# Mutating a nanobody against a Novosphingobium NTF2 family protein

Methionine is the signature residue of this site, recurring along its helices and strands among phenylalanines, prolines and scattered charges. The target is a nuclear transport factor 2 family protein from Novosphingobium, and the binder is a nanobody. All structures and outcomes here are computed predictions, judged at the interface, rather than measurements.

Target: MKGLPMRVSPWFGAVAAVAMATSALAQEDPKALFQSRYDTFRSAMAAQDQAAVSAIMAPGYTMTDIQGEVRDASAVAAMMQRMPGAMGRDAKTTVLEAAVTGDTAAVKQQLSAKATRPGPDGNEMTMEFEVTSNDTWVKNGDAWQLKATVQKEVIVKRDGEVFFKQSN

Starting nanobody: DVQLVESGGGLVQPGGSLRLSCAASESISSWLPAAWYRQGPGEQRELVAVIIFGVLKFYADSVKGRFTISRDNAKNMVYLLMSNLRPEDTAVYYCNRGGDGPWGQGTQVTVSS

In silico complex, binder last:
Amino acid sequence: MKGLPMRVSPWFGAVAAVAMATSALAQEDPKALFQSRYDTFRSAMAAQDQAAVSAIMAPGYTMTDIQGEVRDASAVAAMMQRMPGAMGRDAKTTVLEAAVTGDTAAVKQQLSAKATRPGPDGNEMTMEFEVTSNDTWVKNGDAWQLKATVQKEVIVKRDGEVFFKQSN
Amino acid sequence: DVQLVESGGGLVQPGGSLRLSCAASESISSWLPAAWYRQGPGEQRELVAVIIFGVLKFYADSVKGRFTISRDNAKNMVYLLMSNLRPEDTAVYYCNRGGDGPWGQGTQVTVSS
């Protein structure tokens, strides 16, 4: 991004007008910023793109699950590789809250995923996950990297009914 | 109807260990969750442990750190490894694919000094 000479004005005569208008009122929305980061992260995990996943995770990343177990990045990656492919591709992260303080961001996010399969009685069975977590992001140079995830609530539903729930 | 056979229960002293097994008449590879429940005398059946997709494990607070759920799709078995057993773990233990059934006869675990 180059705001100033206006490559743009760029070239710059007419297009320069665009750059000036965006600078005054276009403040980066933290939720939109991190929503984009999570979308990239989810896509990289679904594609099993290890290099892209590694680029988003900060050195020393940890995930603390709802039951207090702490896992490093390789353990999390191994868990995700064992998930059903459809579940991995259809998993979504939604940013609920985001606050930036200097080179650190606190982000509350919800991972959701859904899988439907034939049940034992011939009817379909649907499992749904909702995992709400508090994440810490750190800025390294110009890039935000995910440093920590702490799960705060896990809800698992079977056919729309709560099967398992734990909050911290 | 799915038939479920729980086994491996017994009488054990406090601090002891048991491994429970669950055999199903259908392939468990189609199960999204696999779960163990228990029911003490005069109590309601409660969830003890669940494994989802063979990966995600969750436990009741009363057993966390002492019990381990696992499943082996090739052997068509679900397991509950119980260690450091306490008298309050005394119950009939049941397995299923998660939810309110189906149920087998269960396997009795009795922990007494």

Numbering runs sequentially along each chain, without an antibody scheme. Each round mutates the template, meaning the best design so far.

## Round 1: G101->D

Q: For predicted binding, is G101->D an improvement or a regression?

A: Neither; it performs on par, and the template stays. In this pose, neither glycine nor aspartate at this CDR3 position makes steady contact with the target.

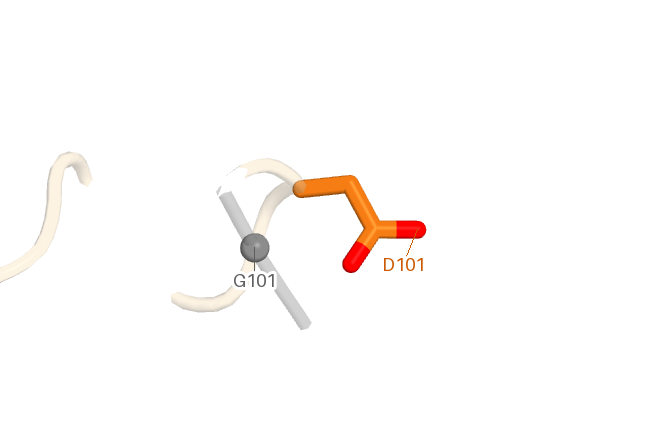
G101->D with the old binder overlaid on the new pose: old residue gray, new orange, and no target residue (blue elsewhere) near enough to draw. Dashes in these pictures mark polar contacts in a single prediction; the text follows the consensus of the predictions, so the two can differ.

## Round 2: S30->I

Q: Does S30->I enhance predicted binding?

A: Yes, and it joins the template. Serine in CDR1 has no steady contact, and isoleucine only grazes target P84. However, the pose shifts, settling binder W31 against target P84, M87 and A115 while some other contacts lapse. The benefit may therefore be indirect, through burial of the neighbouring tryptophan.

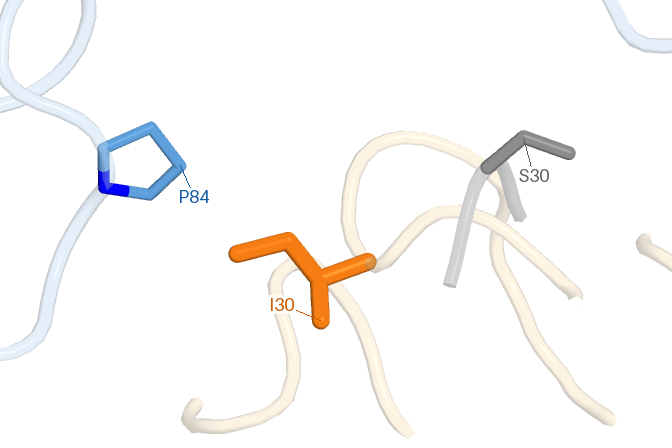
S30->I beside target P84, with the old binder overlaid on the new pose.

## Round 3: F58->L

Q: Should F58->L go forward?

A: No; it is predicted to undermine binding. The CDR2 phenylalanine lies against target I66, Q67, V154 and F164, of which leucine keeps only F164. A broad ring probably spans this patch better.

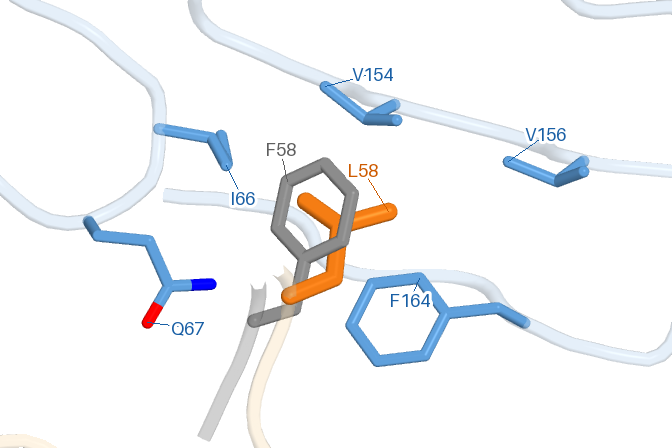
F58->L with target I66, Q67, V154, V156 and F164.

## Round 4: G98->M

Q: Is G98->M affinity-enhancing, affinity-reducing or affinity-neutral?

A: Affinity-neutral as modelled, so it is left out. The CDR3 glycine skims target F163, whereas methionine rests on both F163 and F164. Binder I52 and L56 lose contacts, possibly cancelling the gain.

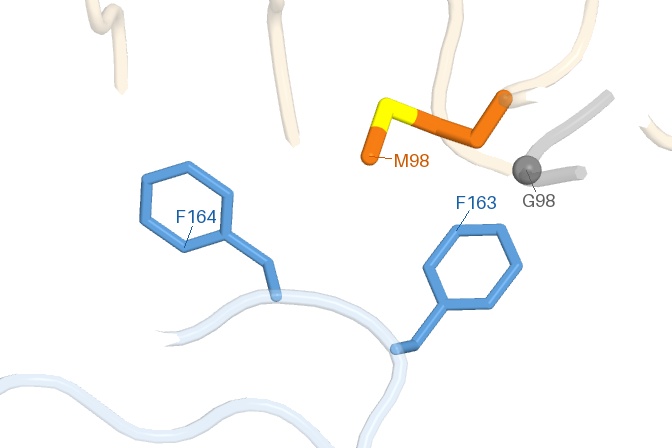
G98->M with target F163 and F164.

## Round 5: L32->K

Q: Is the binder improved by L32->K?

A: It appears not; predicted binding worsens. The CDR1 leucine touches target P120 and M125, while lysine retains only M125. A charged side chain likely suits these nonpolar partners less well.

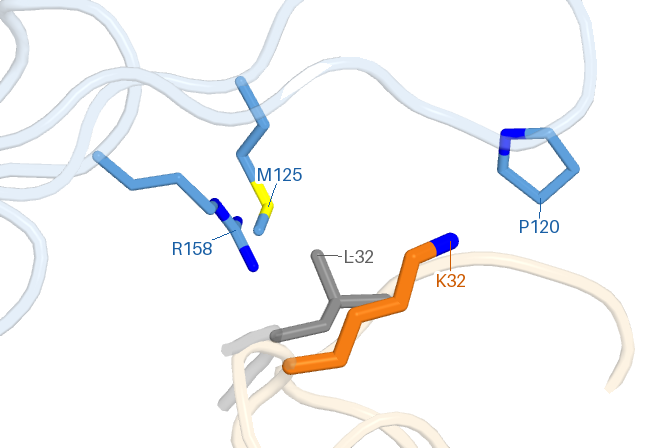
L32->K with target P120, M125 and R158.

## Round 6: P33->F

Q: Is P33->F an improvement or a regression over the template?

A: A predicted regression. Phenylalanine keeps this CDR1 proline's contact with target F163 and adds M127. But the pose moves, and binder W31 leaves target P84, M87 and A115, which plausibly outweighs the local gain.

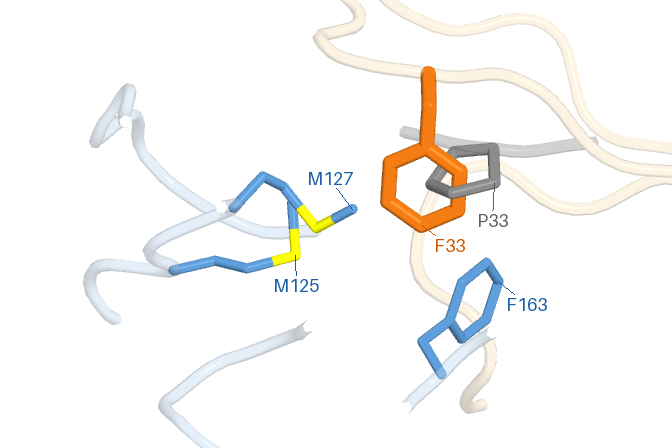
P33->F with target M125, M127 and F163.

## Round 7: Y59->E

Q: Does Y59->E enhance predicted binding?

A: No, it sharply reduces it in the model. The CDR2 tyrosine makes a backbone hydrogen bond to target Q67, which glutamate hardly reaches. Since glutamate has the same backbone atoms, the tyrosine side chain may help position this segment.

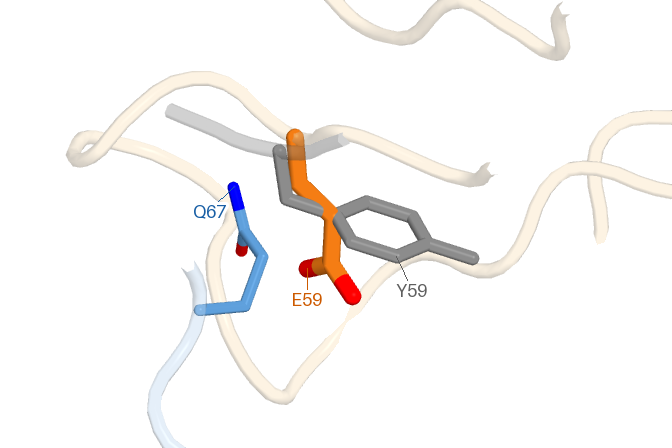
Y59->E with target Q67.

## Round 8: G101->D

Q: Should G101->D go forward on the template carrying I30?

A: Yes; it boosts predicted binding and is kept. Where glycine has no steady partner, aspartate forms a salt bridge with target R158, taking over from binder D100. Binder G98 regains its backbone hydrogen bond to that arginine, and binder A35 meets target F163. The contrast with round 1 suggests that a mutation's value depends on the pose it inherits.

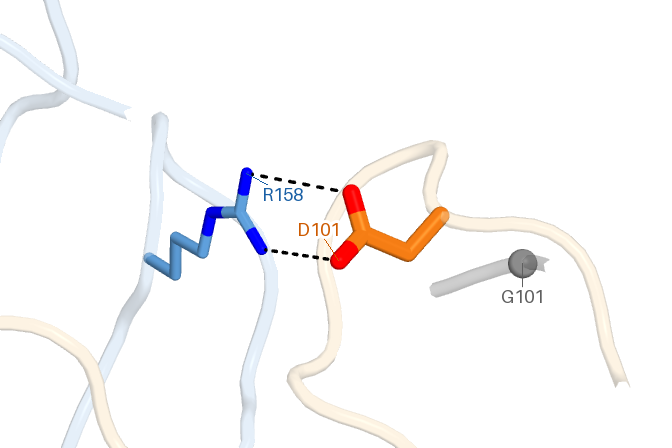
G101->D with target R158.

## Round 9: I52->V/F58->Y

Q: How should I52->V/F58->Y be categorised for affinity?

A: Affinity-enhancing, by prediction, and both enter the template. In CDR2, valine keeps target V156 and trades F164 for F163. Tyrosine preserves the ring's contacts with target I66, Q67 and F164 and adds V154. Binder V2 also gains a backbone hydrogen bond to target D121. Neither mutation is tested alone, so the credit belongs to the pair.

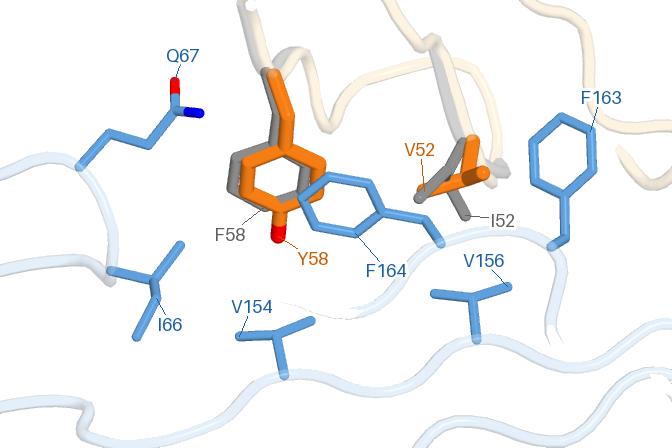
I52->V/F58->Y with target I66, Q67, V154, V156, F163 and F164.

## Round 10: F53->L/D101->Y

Q: Is the binder improved by F53->L/D101->Y?

A: It appears not; computed binding is far worse. Binder F53 in CDR2 nestles among target M83, P84, M87, M127 and F129, while leucine reaches only P84 and M87. Tyrosine at 101 leans on target P120 and R158 but gives up the salt bridge. Either change could be responsible.

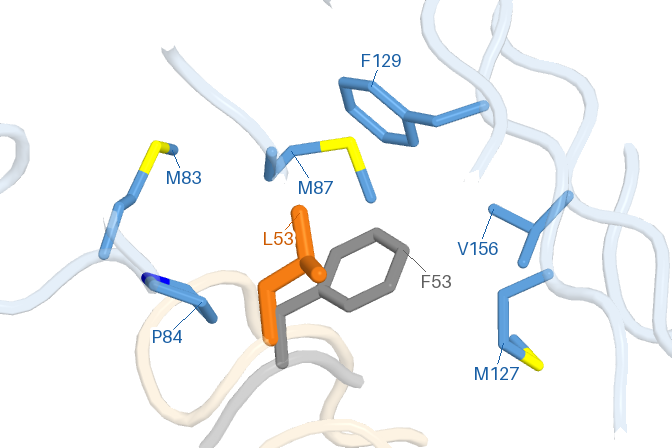
F53->L with target M83, P84, M87, M127, F129 and V156.

## Round 11: A34->L

Q: Does A34->L bring an improvement or a regression?

A: A regression in predicted binding. The CDR1 alanine brushes target F163, leucine finds no steady partner, and binder V2 loses target P120 and D121. The added bulk may disturb the nanobody's own packing, though the contacts do not establish this.

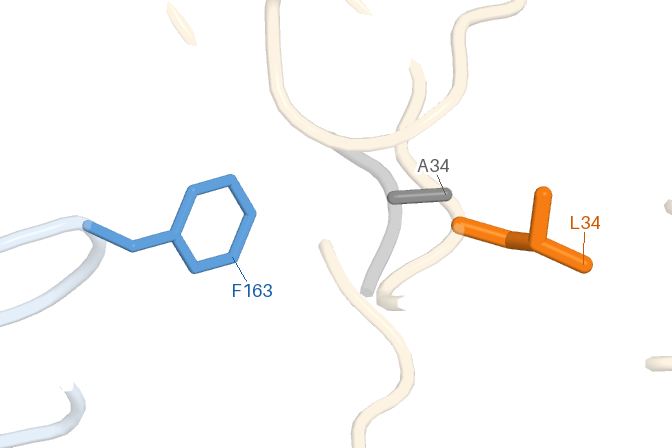
A34->L with target F163.

## Round 12: V50->I

Q: Does V50->I enhance binding in the model?

A: No, it reduces predicted binding. Both side chains sit against target F163 and F164, but binder V52 loses its hold on target F163. The extra carbon may crowd an already snug part of CDR2.

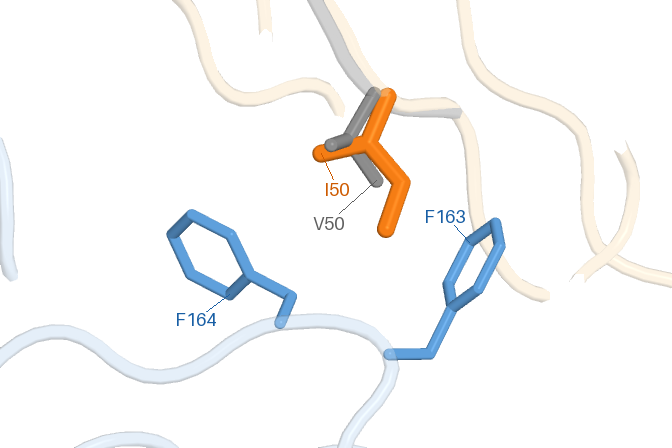
V50->I with target F163 and F164.

## Round 13: F53->L/G99->Y

Q: Should F53->L/G99->Y be carried forward?

A: No; it badly undermines predicted binding. Glycine at 99 only skirts target R158 and E161, whereas tyrosine contacts target P120, M125 and R158. Leucine at 53 again loses target M83, M127 and F129. Both steep declines with F53->L point toward the missing ring, although that mutation is never isolated.

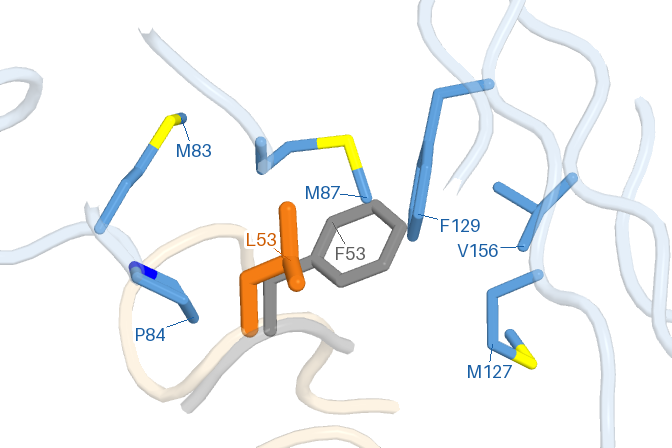
F53->L with target M83, P84, M87, M127, F129 and V156.

## Round 14: F53->G/L56->H

Q: Which affinity category fits F53->G/L56->H?

A: Strongly affinity-reducing, as computed. In the template, F53 fills the methionine-rich patch and L56 touches target F129. The variant cannot be placed reliably, so its contacts are unknown. Removing a ring while making a nearby residue more polar plausibly dismantles a hydrophobic anchor.

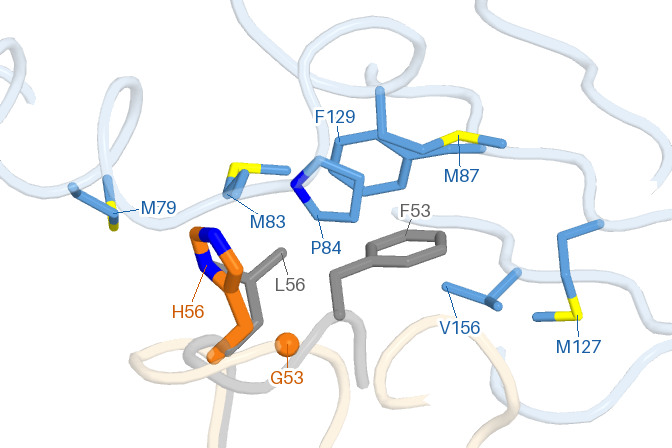
F53->G/L56->H overlaid on the template's pose, with target M79, M83, P84, M87, M127, F129 and V156.

## Round 15: P33->A

Q: Is the binder improved by P33->A?

A: Apparently not; modelled binding weakens. Proline now contacts target M127 and F163, while alanine keeps only F163 and the pose shifts. With larger and smaller replacements both faring worse, proline's rigidity may be what holds CDR1 in place.

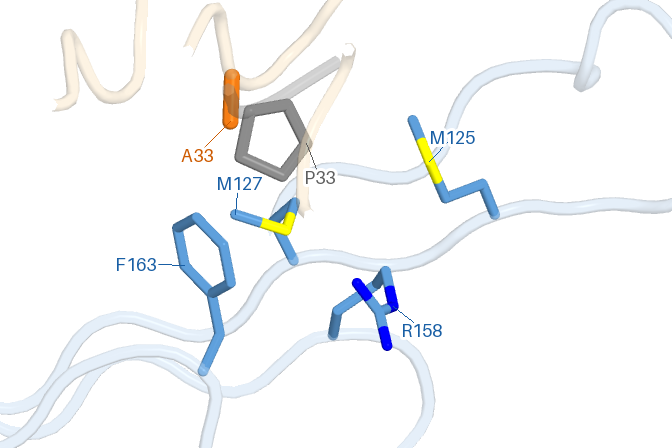
P33->A with target M125, M127, R158 and F163.

## Round 16: P33->S/Y59->W

Q: Is P33->S/Y59->W an improvement or a regression?

A: A large predicted regression. Serine scarcely reaches proline's partners, target M127 and F163. Tryptophan lies against target Q67 without tyrosine's backbone hydrogen bond, and the pose moves. Both positions are sensitive in earlier rounds, so both may contribute.

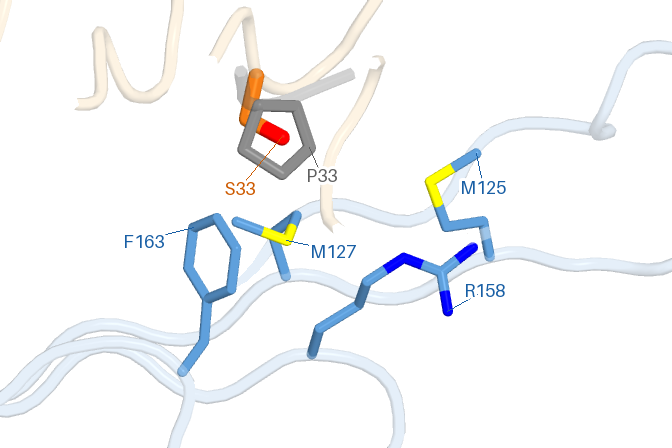
P33->S with target M125, M127, R158 and F163.

## Round 17: D101->Q

Q: Does D101->Q enhance predicted binding?

A: No, it is essentially unaltered, and aspartate stays. Glutamine loses the salt bridge to target R158 and has no steady contact. The bridge thus seems dispensable here and may not by itself explain round 8.

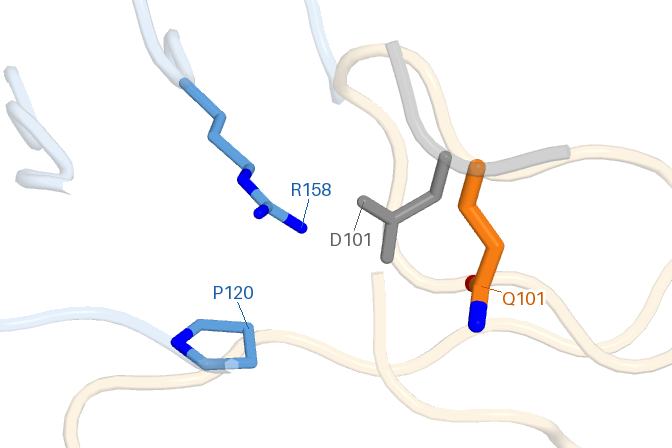
D101->Q with target P120 and R158.

## Round 18: G99->K

Q: Should G99->K go forward?

A: It is optional; predicted binding seems unaffected, and the template keeps glycine. Lysine replaces glancing contact with target R158 and E161 by packing against target R158 and D159. These mixed charges may offer it little net reward.

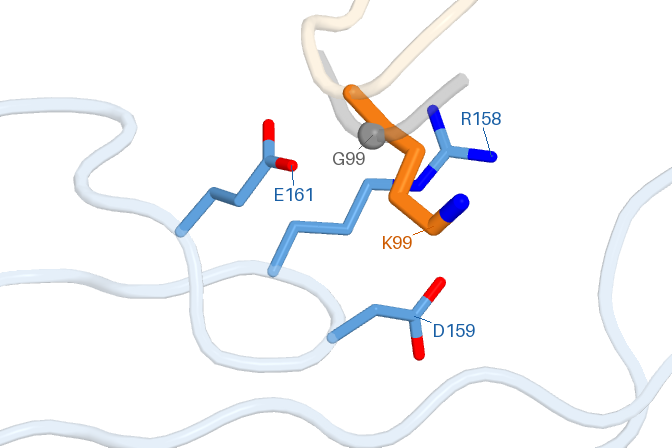
G99->K with target R158, D159 and E161.

## S30->I/I52->V/F58->Y/G101->D

The best design overall carries these four mutations. It is predicted to bind far better than the starting nanobody, with a confidently modelled interface.

Final nanobody: DVQLVESGGGLVQPGGSLRLSCAASESISIWLPAAWYRQGPGEQRELVAVIVFGVLKYYADSVKGRFTISRDNAKNMVYLLMSNLRPEDTAVYYCNRGGDDPWGQGTQVTVSS

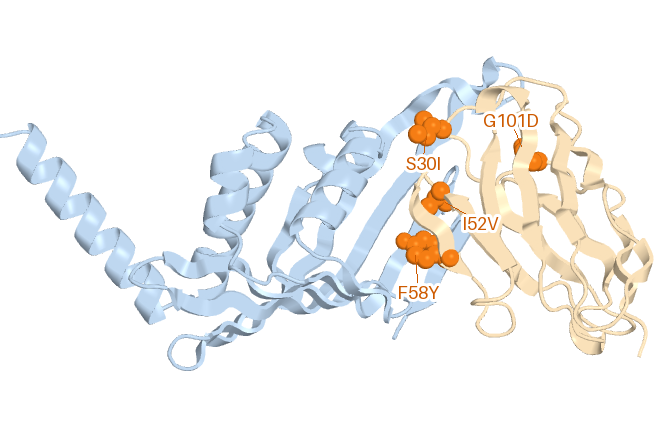
The final complex, with the target pale blue, the binder pale orange and the mutated side chains as orange spheres.

## What this target wants

The predictions favor aromatic rings on the target's hydrophobic patches. Binder F53 sits among the methionines, binder W31 covers target P84, M87 and A115 when isoleucine occupies position 30, and a ring at 58 spans target I66, V154 and F164. Around target F163, they favor compact binder residues: P33, V50 and V52, the last tested only alongside Y58.

They also favor keeping nonpolar L32, small A34, probably L56, and Y59 with its backbone bond to target Q67. Aspartate at 101 suits target R158 once I30 is present, though glutamine does about as well. Methionine at 98 and lysine at 99 add contacts without predicted benefit.

The changes to avoid, on these predictions, are shrinking the rings at 53 or 58, replacing P33, adding bulk at 34 or 50, and introducing charge at 32 or 59.